Side-chain replacements in a minibinder against a bacterial EndoU nuclease domain

The surface this binder covers combines an acidic helical patch, exposed hydrophobic side chains, and loops whose backbone is open to hydrogen bonding. It belongs to a bacterial EndoU nuclease domain-containing protein from Bacillota, and the sequence shown may be a single domain of that protein. The structures here are modeled, so every effect on binding is a prediction rather than a measurement.

Target sequence: MLREKYSHLTPSERSARLQQLAEENAYRRLQELESSIPNAHFLEKHGAQTTLQSQLDRVQYAINPTTKIVETYPNGRLKLPSSATRFMSHRDQLNLIQRSQQILKNTGDIDLAQMPITYKSIIGSGYQRGTLNYGLSYTGQVFFRNNQPITAFPIWGQ

Starting binder, 66 residues: MSRRFKSIAQVLASFSVADFRAFRRYVRALGVDMAELEEDERDGLLRRFLREHYGDRGDEFLRRFL

Backbone model:
Amino acid sequence: MLREKYSHLTPSERSARLQQLAEENAYRRLQELESSIPNAHFLEKHGAQTTLQSQLDRVQYAINPTTKIVETYPNGRLKLPSSATRFMSHRDQLNLIQRSQQILKNTGDIDLAQMPITYKSIIGSGYQRGTLNYGLSYTGQVFFRNNQPITAFPIWGQ
Amino acid sequence: MSRRFKSIAQVLASFSVADFRAFRRYVRALGVDMAELEEDERDGLLRRFLREHYGDRGDEFLRRFL
């Protein structure tokens, strides 16, 4: 069916279109998942749709990459992360979340499910606070509350 | 333990599952879920955990970052 729908495209164009559709599907699924979980912010803060500049702004000024709101504690102190990263693609973020969810489902062990997962290719990039060094990431981590993913991020320089 | 870490996040990423479980219990004992912590809060708690659970070795770890 997919080949018939895109038969007017070259093999290269069909491959590019399939990759775009997979990315769009991953983004939609992340949006649905995030919206369904109270206080989840993995896409909002780390999604591939955020810019590298927004991650630099976050690590310097605590500006949320999506809402553009400066995040503060009640006393006015900035919520500055030690690093600010985004995924290279929505497929990478979705894959990380799904792998961690599968570990949780298979083992029932929340600590095992929250352990970092290392990939053979780059899954993200961003900036370290203070130095502002740009760094790549091969390793992601998911934290859960009530067995639901709350955050999922590339670990800077890992 | 002579490894040079470039960030506190790298220390957390190097934990065995047993170390991670101990840290999560430490955080839970304070009435907080790991997932609810802001990143700088988690880093601060990790520094305290290292000092309290590894004594002088925890302080040695932290000095290598700072």

At the start, the binder's second helix lays V17 and F20 against the target around M115, while its R21 and R24 form salt bridges to target D111. The following loop rests on target F143, the third helix meets target Y73 and S82, and the first helix reaches the target's C-terminal end. Each variant is built on, and compared with, the best design so far, called the template.

1. Given K6->H and R21->K, the model expects diminished binding. In the second helix, K21 still lies against target D111 but lacks the salt bridges that arginine makes to target D109 and D111. H6, in the N-terminal loop, keeps a backbone hydrogen bond to target Q128 and adds packing there and on W156. The lost bridges are the likelier cost, suggesting that positive charge alone cannot substitute for arginine's reach and broad guanidinium group.

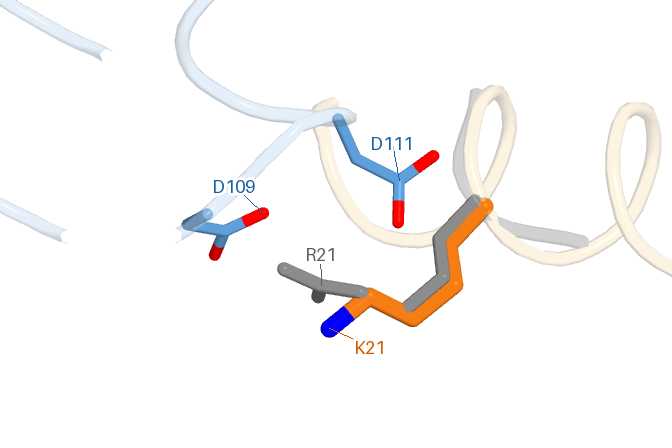
R21->K beside target D109 and D111, with the old side chain in gray, the new one in orange and target residues in blue. Only one of the repeated predictions is pictured each time, with dashes for its possible hydrogen bonds; the discussion ignores those that don't recur across predictions.

2. The complex between the target and the Q10->Y, F20->V, R42->Y variant is predicted to hold far less tightly than the template's. In the template, Q10 hydrogen-bonds to the backbone of target G157, F20 lies against target D111, Q114, M115 and F143, and R42 also meets F143. Valine may be too short to fill the ring's place, but the variant has no reliable bound arrangement in which to check this.

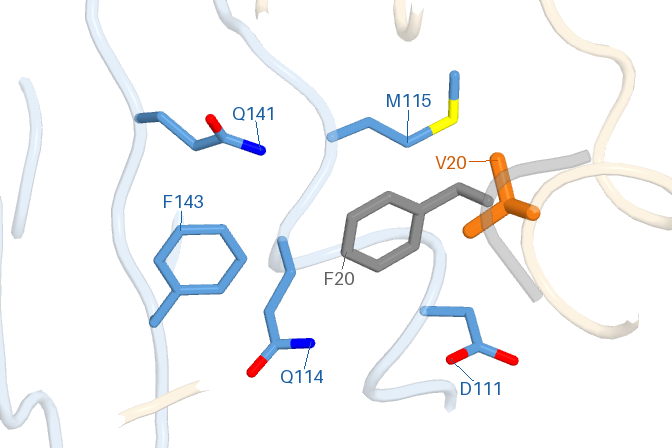
F20->V among target D111, Q114, M115 and F143.

3. When V17->A, F20->W and A35->P are applied, modeled binding weakens greatly. The binder can no longer be placed with confidence. Alanine would withdraw nonpolar surface from target L112 and M115, tryptophan may crowd the neighboring site, and proline constrains the binder loop beside target F143. Any of these could be responsible.

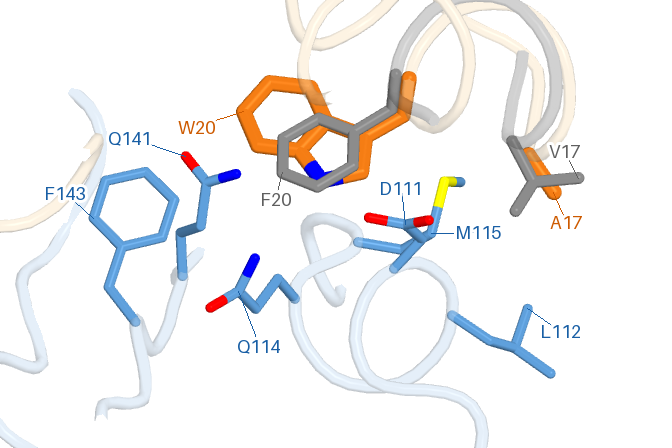
F20->W and V17->A near target D111, L112, Q114 and M115.

4. For binding to the target, L12->A with F20->R is predicted to be highly detrimental. No dependable complex emerges. L12, in the first helix, only grazes target Q141 and F143 in the template, so suspicion falls more on exchanging the well-packed F20 ring for a flexible, charged chain. Losing leucine could also loosen the binder's own fold.

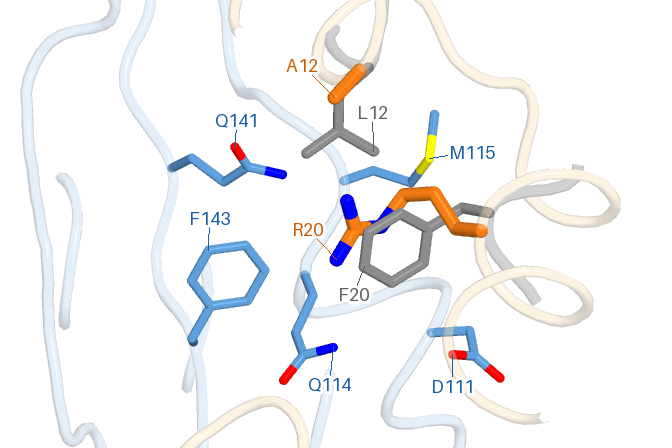
F20->R and L12->A with target Q114, M115, Q141 and F143.

5. Should R21->M and D40->E be made, recognition of the target is expected to deteriorate. Uncharged M21 touches target D111 but cannot form salt bridges. E40, in the third helix, retains the bridge to target R77 while giving up aspartate's hydrogen bond and packing with target Y73. Binder V17 and F20 also lose some packing, and gains such as a bridge from binder R28 to target D111 apparently fail to compensate.

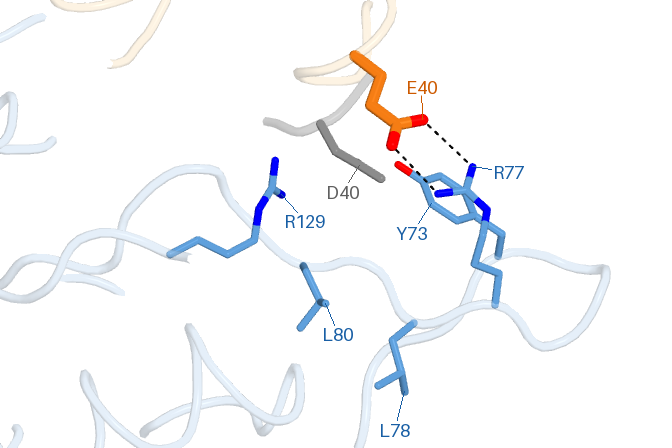
D40->E near target Y73, R77 and R129.

6. Given Q10->L and D40->H, the model expects improved binding. In the first helix, L10 trades glutamine's contacts with target G157 and Q158 for packing against target T139 and I155, whose carbon-rich surfaces suit leucine. H40 gives up the bridge to target R77 but still hydrogen-bonds to target Y73 and now reaches the backbone of target L80. Either replacement may supply the benefit, and both enter the template.

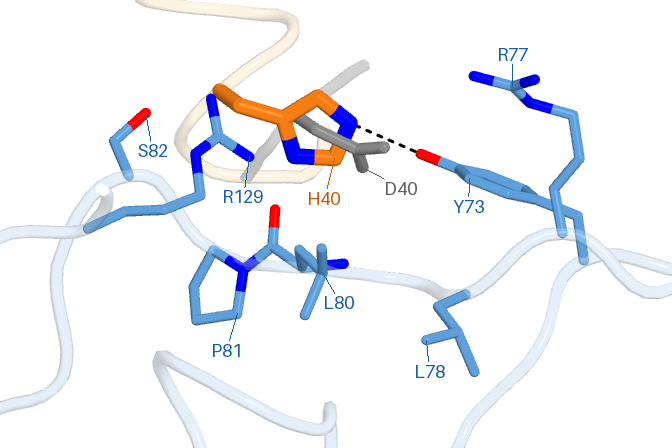
D40->H near target Y73, R77, L80 and R129.

7. The complex between the target and the L10->R, A13->I variant is computed to be less tight than the template's. R10 leaves target T139 and I155 to rest on Q158. One helical turn along, I13 keeps alanine's contact with target P116 and also reaches Q158. That extra bulk seemingly does not repay the loss of leucine's nonpolar contacts.

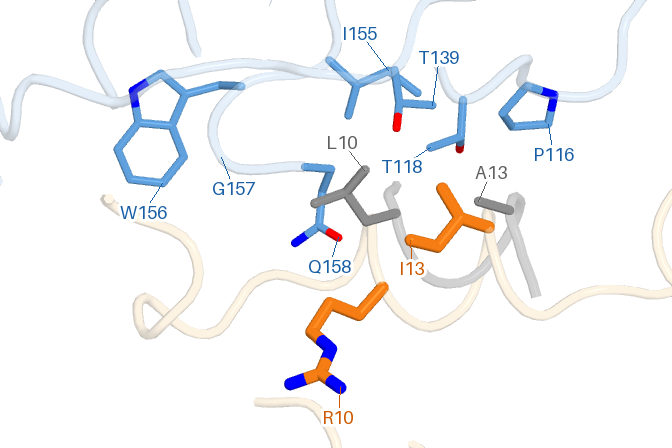
L10->R and A13->I with target P116, T139, I155 and Q158.

8. When A35->E and E39->D are applied, predicted binding falls sharply. The variant's position on the target is uncertain. In the template, loop residue A35 sits against target I150, an awkward neighbor for a carboxylate, and E39 in the third helix hydrogen-bonds to target S82 and S83. Aspartate, one carbon shorter, may not span that gap, though the two effects cannot be separated.

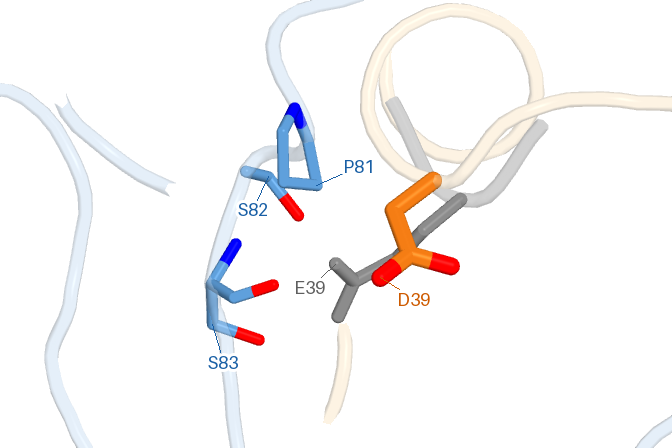
E39->D beside target P81, S82 and S83.

9. For binding to the target, A9->M with F20->N is modeled as strongly detrimental. The model finds no convincing way to seat this binder. A9 in the first helix has only marginal contact with target I155, whereas F20 covers target D111, Q114 and M115. Small, polar asparagine would leave much of that surface bare, although crowding by methionine is also possible.

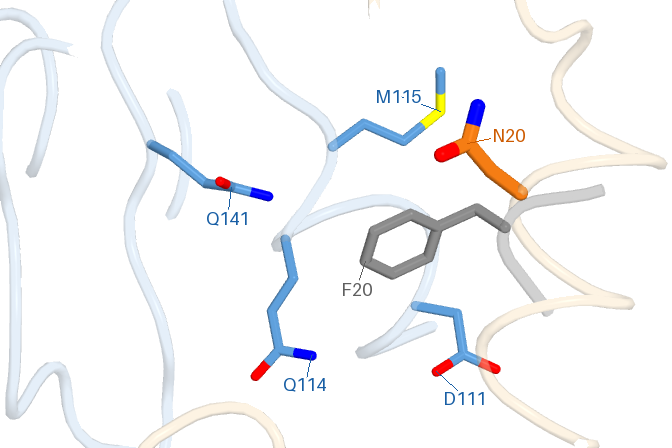
F20->N facing target D111, Q114, M115 and Q141.

10. Should F5->L and E39->Q be made, recognition is predicted to deteriorate. Binder position 5, in the N-terminal loop, stays at the fringe of the interface. Q39 preserves the hydrogen bonds to target S82 and S83 but not the packing against them. Farther off, binder L10 loses target T139 and binder R21 loses its bridge to target D111, while binder R28 gains one. These scattered shifts do not reveal which replacement is at fault.

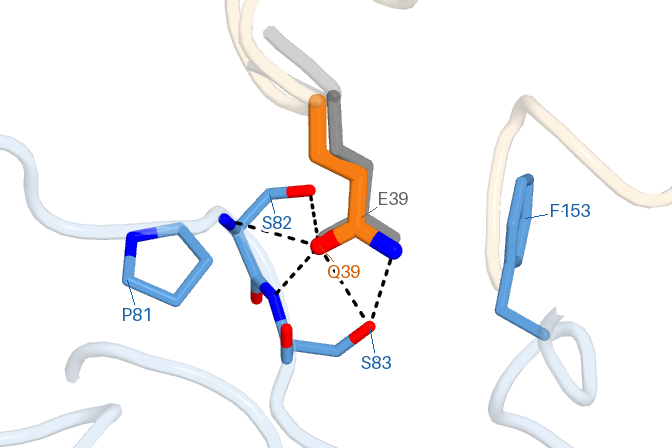
E39->Q with target P81, S82, S83 and F153.

11. Given K6->R, S16->R and A35->I, the model expects greatly diminished binding. All are loop positions. The arginines merely brush the target, like the residues they replace, while I35 adds target F143 to alanine's contact with I150. Binder H40 and E41 lose their hydrogen bonds to target Y73. Branched isoleucine may nudge the third helix aside, but the contacts hardly explain so large a drop.

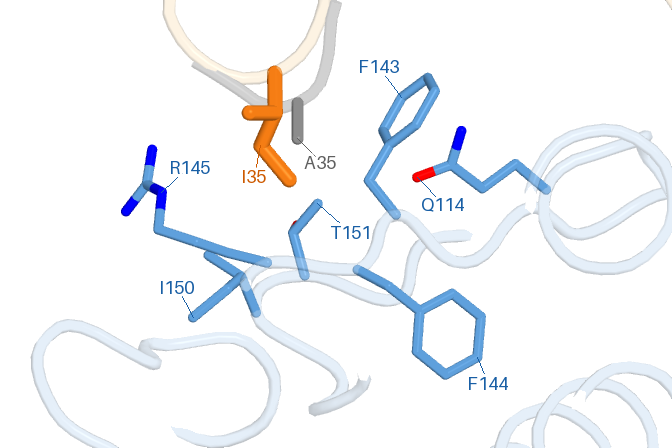
A35->I among target F143, F144, R145 and I150.

12. The complex between the target and the K6->Q, F20->N variant is predicted to be much weaker than the template's. Its geometry cannot be settled. K6 only skims the target's C-terminal loop in the template, and F20->N is shared with variant 9, so removing the ring from target Q114 and M115 is the simplest explanation for both results.

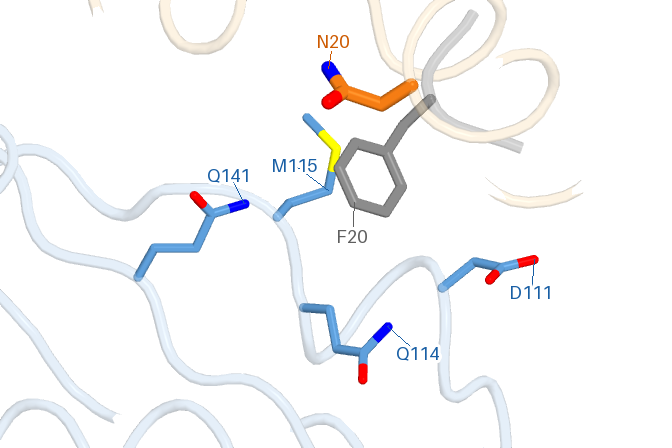
F20->N alongside target D111, Q114 and M115.

13. When L12->E, V17->A and F20->L are applied, the hold on the target is expected to weaken severely. There is no trustworthy bound structure to inspect. Glutamate puts a charge where L12 meets target P116, alanine shrinks the contact with target L112 and M115, and leucine lacks phenylalanine's flat face. With so much nonpolar surface altered together, leucine at position 20 cannot be judged alone.

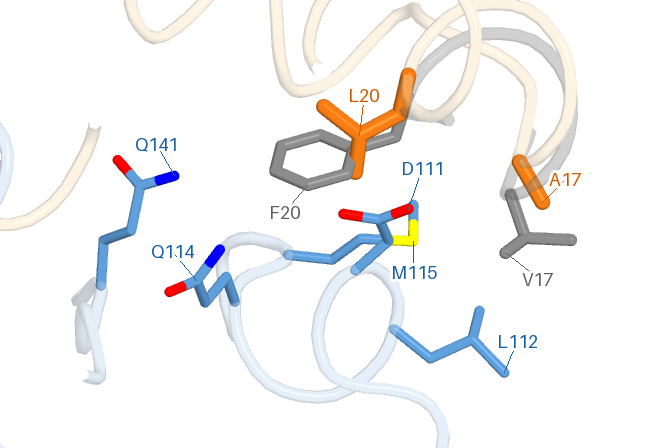
F20->L and V17->A with target D111, L112, Q114 and M115.

14. For binding to the target, F15->W with R21->E is computed to be very detrimental. The model cannot locate the binder reliably. Loop residue F15 scarcely reaches target M115 in the template, but R21 pairs with target D109 and D111. Glutamate there would turn attraction into repulsion, a reading consistent with the milder losses in the variants carrying lysine or methionine.

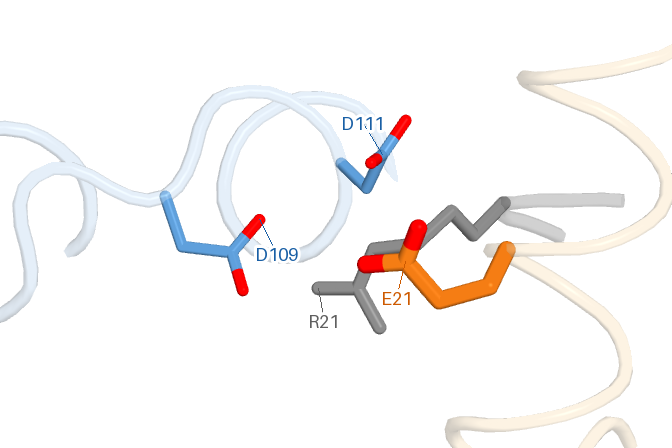
R21->E beside target D109 and D111, with the variant laid onto the template's pose.

15. Should M34->L, E38->D and E39->Q be made, recognition is predicted to improve. In the loop before the third helix, L34 keeps methionine's packing against target F143, and D38 exchanges a salt bridge with target K79 for a hydrogen bond to target Y73. Q39 maintains the bonds to target S82 and S83. Binder H40 and E41 release Y73, and H40 also leaves target L80 to bond with target R129. E39->Q appears in the weaker variant 10 too, so its value may depend on its partners. All three replacements join the template.

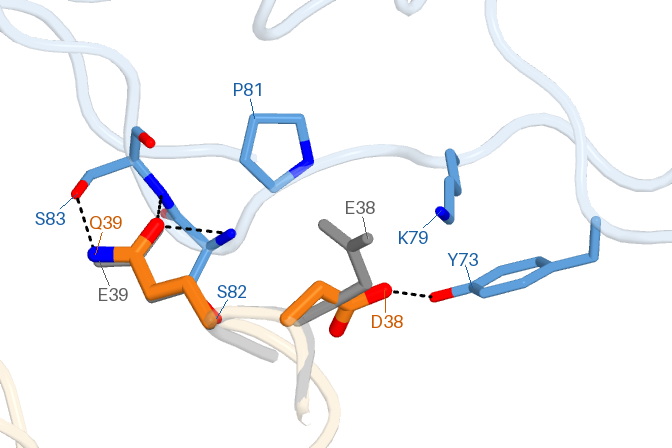
E39->Q and E38->D with target Y73, K79, S82 and S83.

16. Given L10->Q, A13->G and E41->D, the model expects much diminished binding. Q10 loses leucine's packing against target T139 and I155, and both G13 and binder L12 ease away from target P116. D41, in the third helix, drops an already faint contact with target Y73. Despite new contacts around target F143 and R145, the first helix appears poorly anchored, and glycine may also destabilize it.

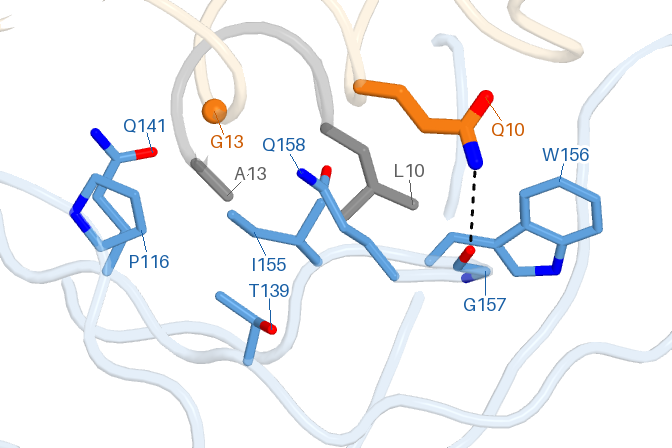
L10->Q and A13->G near target P116, T139, I155 and G157.

17. The complex between the target and the K6->R, L10->M variant is predicted to hold more tightly than the template's. R6 retains lysine's contacts with target Q128 and W156, extends along G157 and Q158, and forms a main-chain hydrogen bond with the backbone of G157. Flexible M10 covers the same surface as leucine and also reaches target Q158. Binder S7 gains a hydrogen bond to the backbone of target W156, while binder A13 loses target P116. The closer fit along the target's tail plausibly explains the gain, and both replacements are kept.

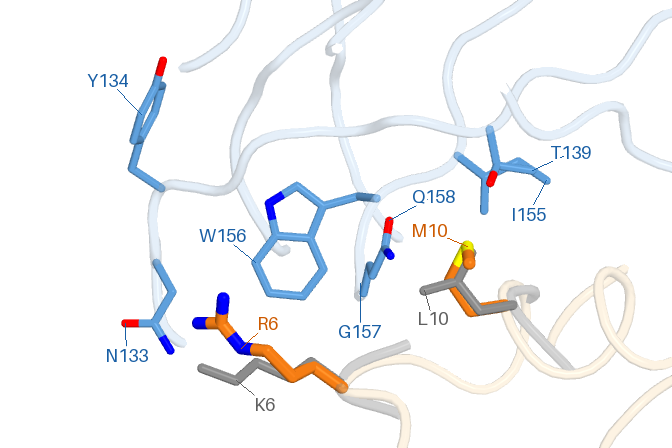
L10->M and K6->R with target T139, I155, W156, G157 and Q158.

18. When M10->L, L37->A and F65->V are applied, modeled binding weakens drastically. No well-defined complex results. Leucine at position 10 serves in earlier templates, so its return seems an insufficient cause. Binder loop residues L37 and F65 have no consistent contact with the target, which suggests that shrinking them may undermine the fold that presents the interface.

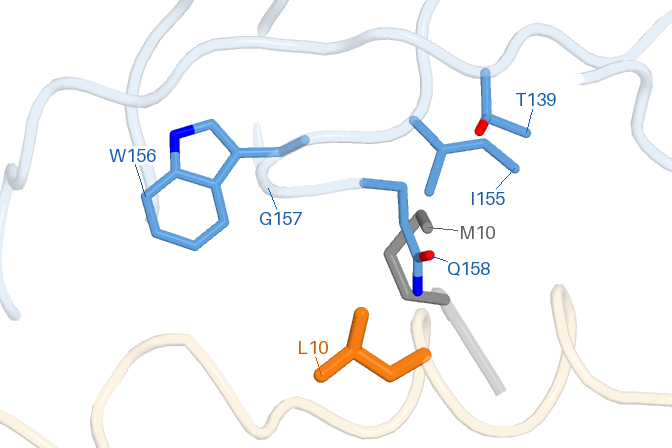
M10->L beside target T139, I155, G157 and Q158.

The best design overall is variant 17, which is predicted to bind far better than the starting binder and has a confidently modeled interface. Relative to the start, it carries K6->R, Q10->M, M34->L, E38->D, E39->Q and D40->H.

Final sequence: MSRRFRSIAMVLASFSVADFRAFRRYVRALGVDLAELDQHERDGLLRRFLREHYGDRGDEFLRRFL

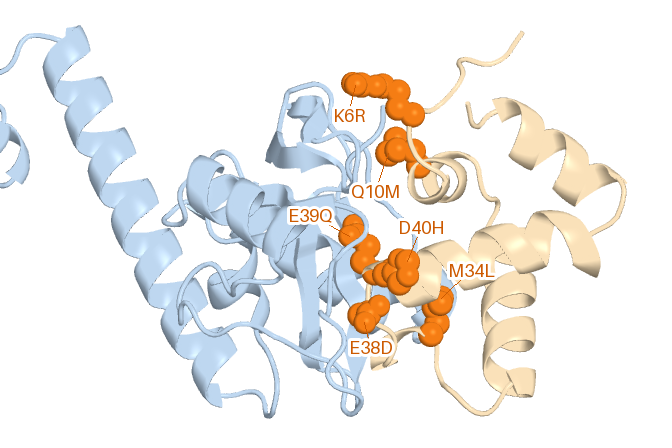
The whole final complex, with the target in pale blue, the binder in pale orange and side chains that differ from the start as orange spheres.

The predictions favor a second helix with phenylalanine at binder position 20 and a nonpolar V17 against the target's M115 region, flanked by arginines at 21 and 24 facing the acidic patch around target D111. Near the binder's N-terminus, they favor methionine or leucine at position 10 against target T139 and I155, a nonpolar L12 on target P116 and, in company with M10, arginine at 6 along the target's tail.

Across the rest of the interface, the preferred binder places a hydrophobic residue at 34 and a small one at 35 on target F143. Its polar D38, Q39 and H40 hydrogen-bond to target Y73, the S82–S83 segment and R129, respectively.

The predictions disfavor replacing binder F20 or R21, putting a polar or charged residue at 10, enlarging A35, and trimming hydrophobic residues that may support the fold. Because every variant combines replacements, these preferences for individual positions remain inferences.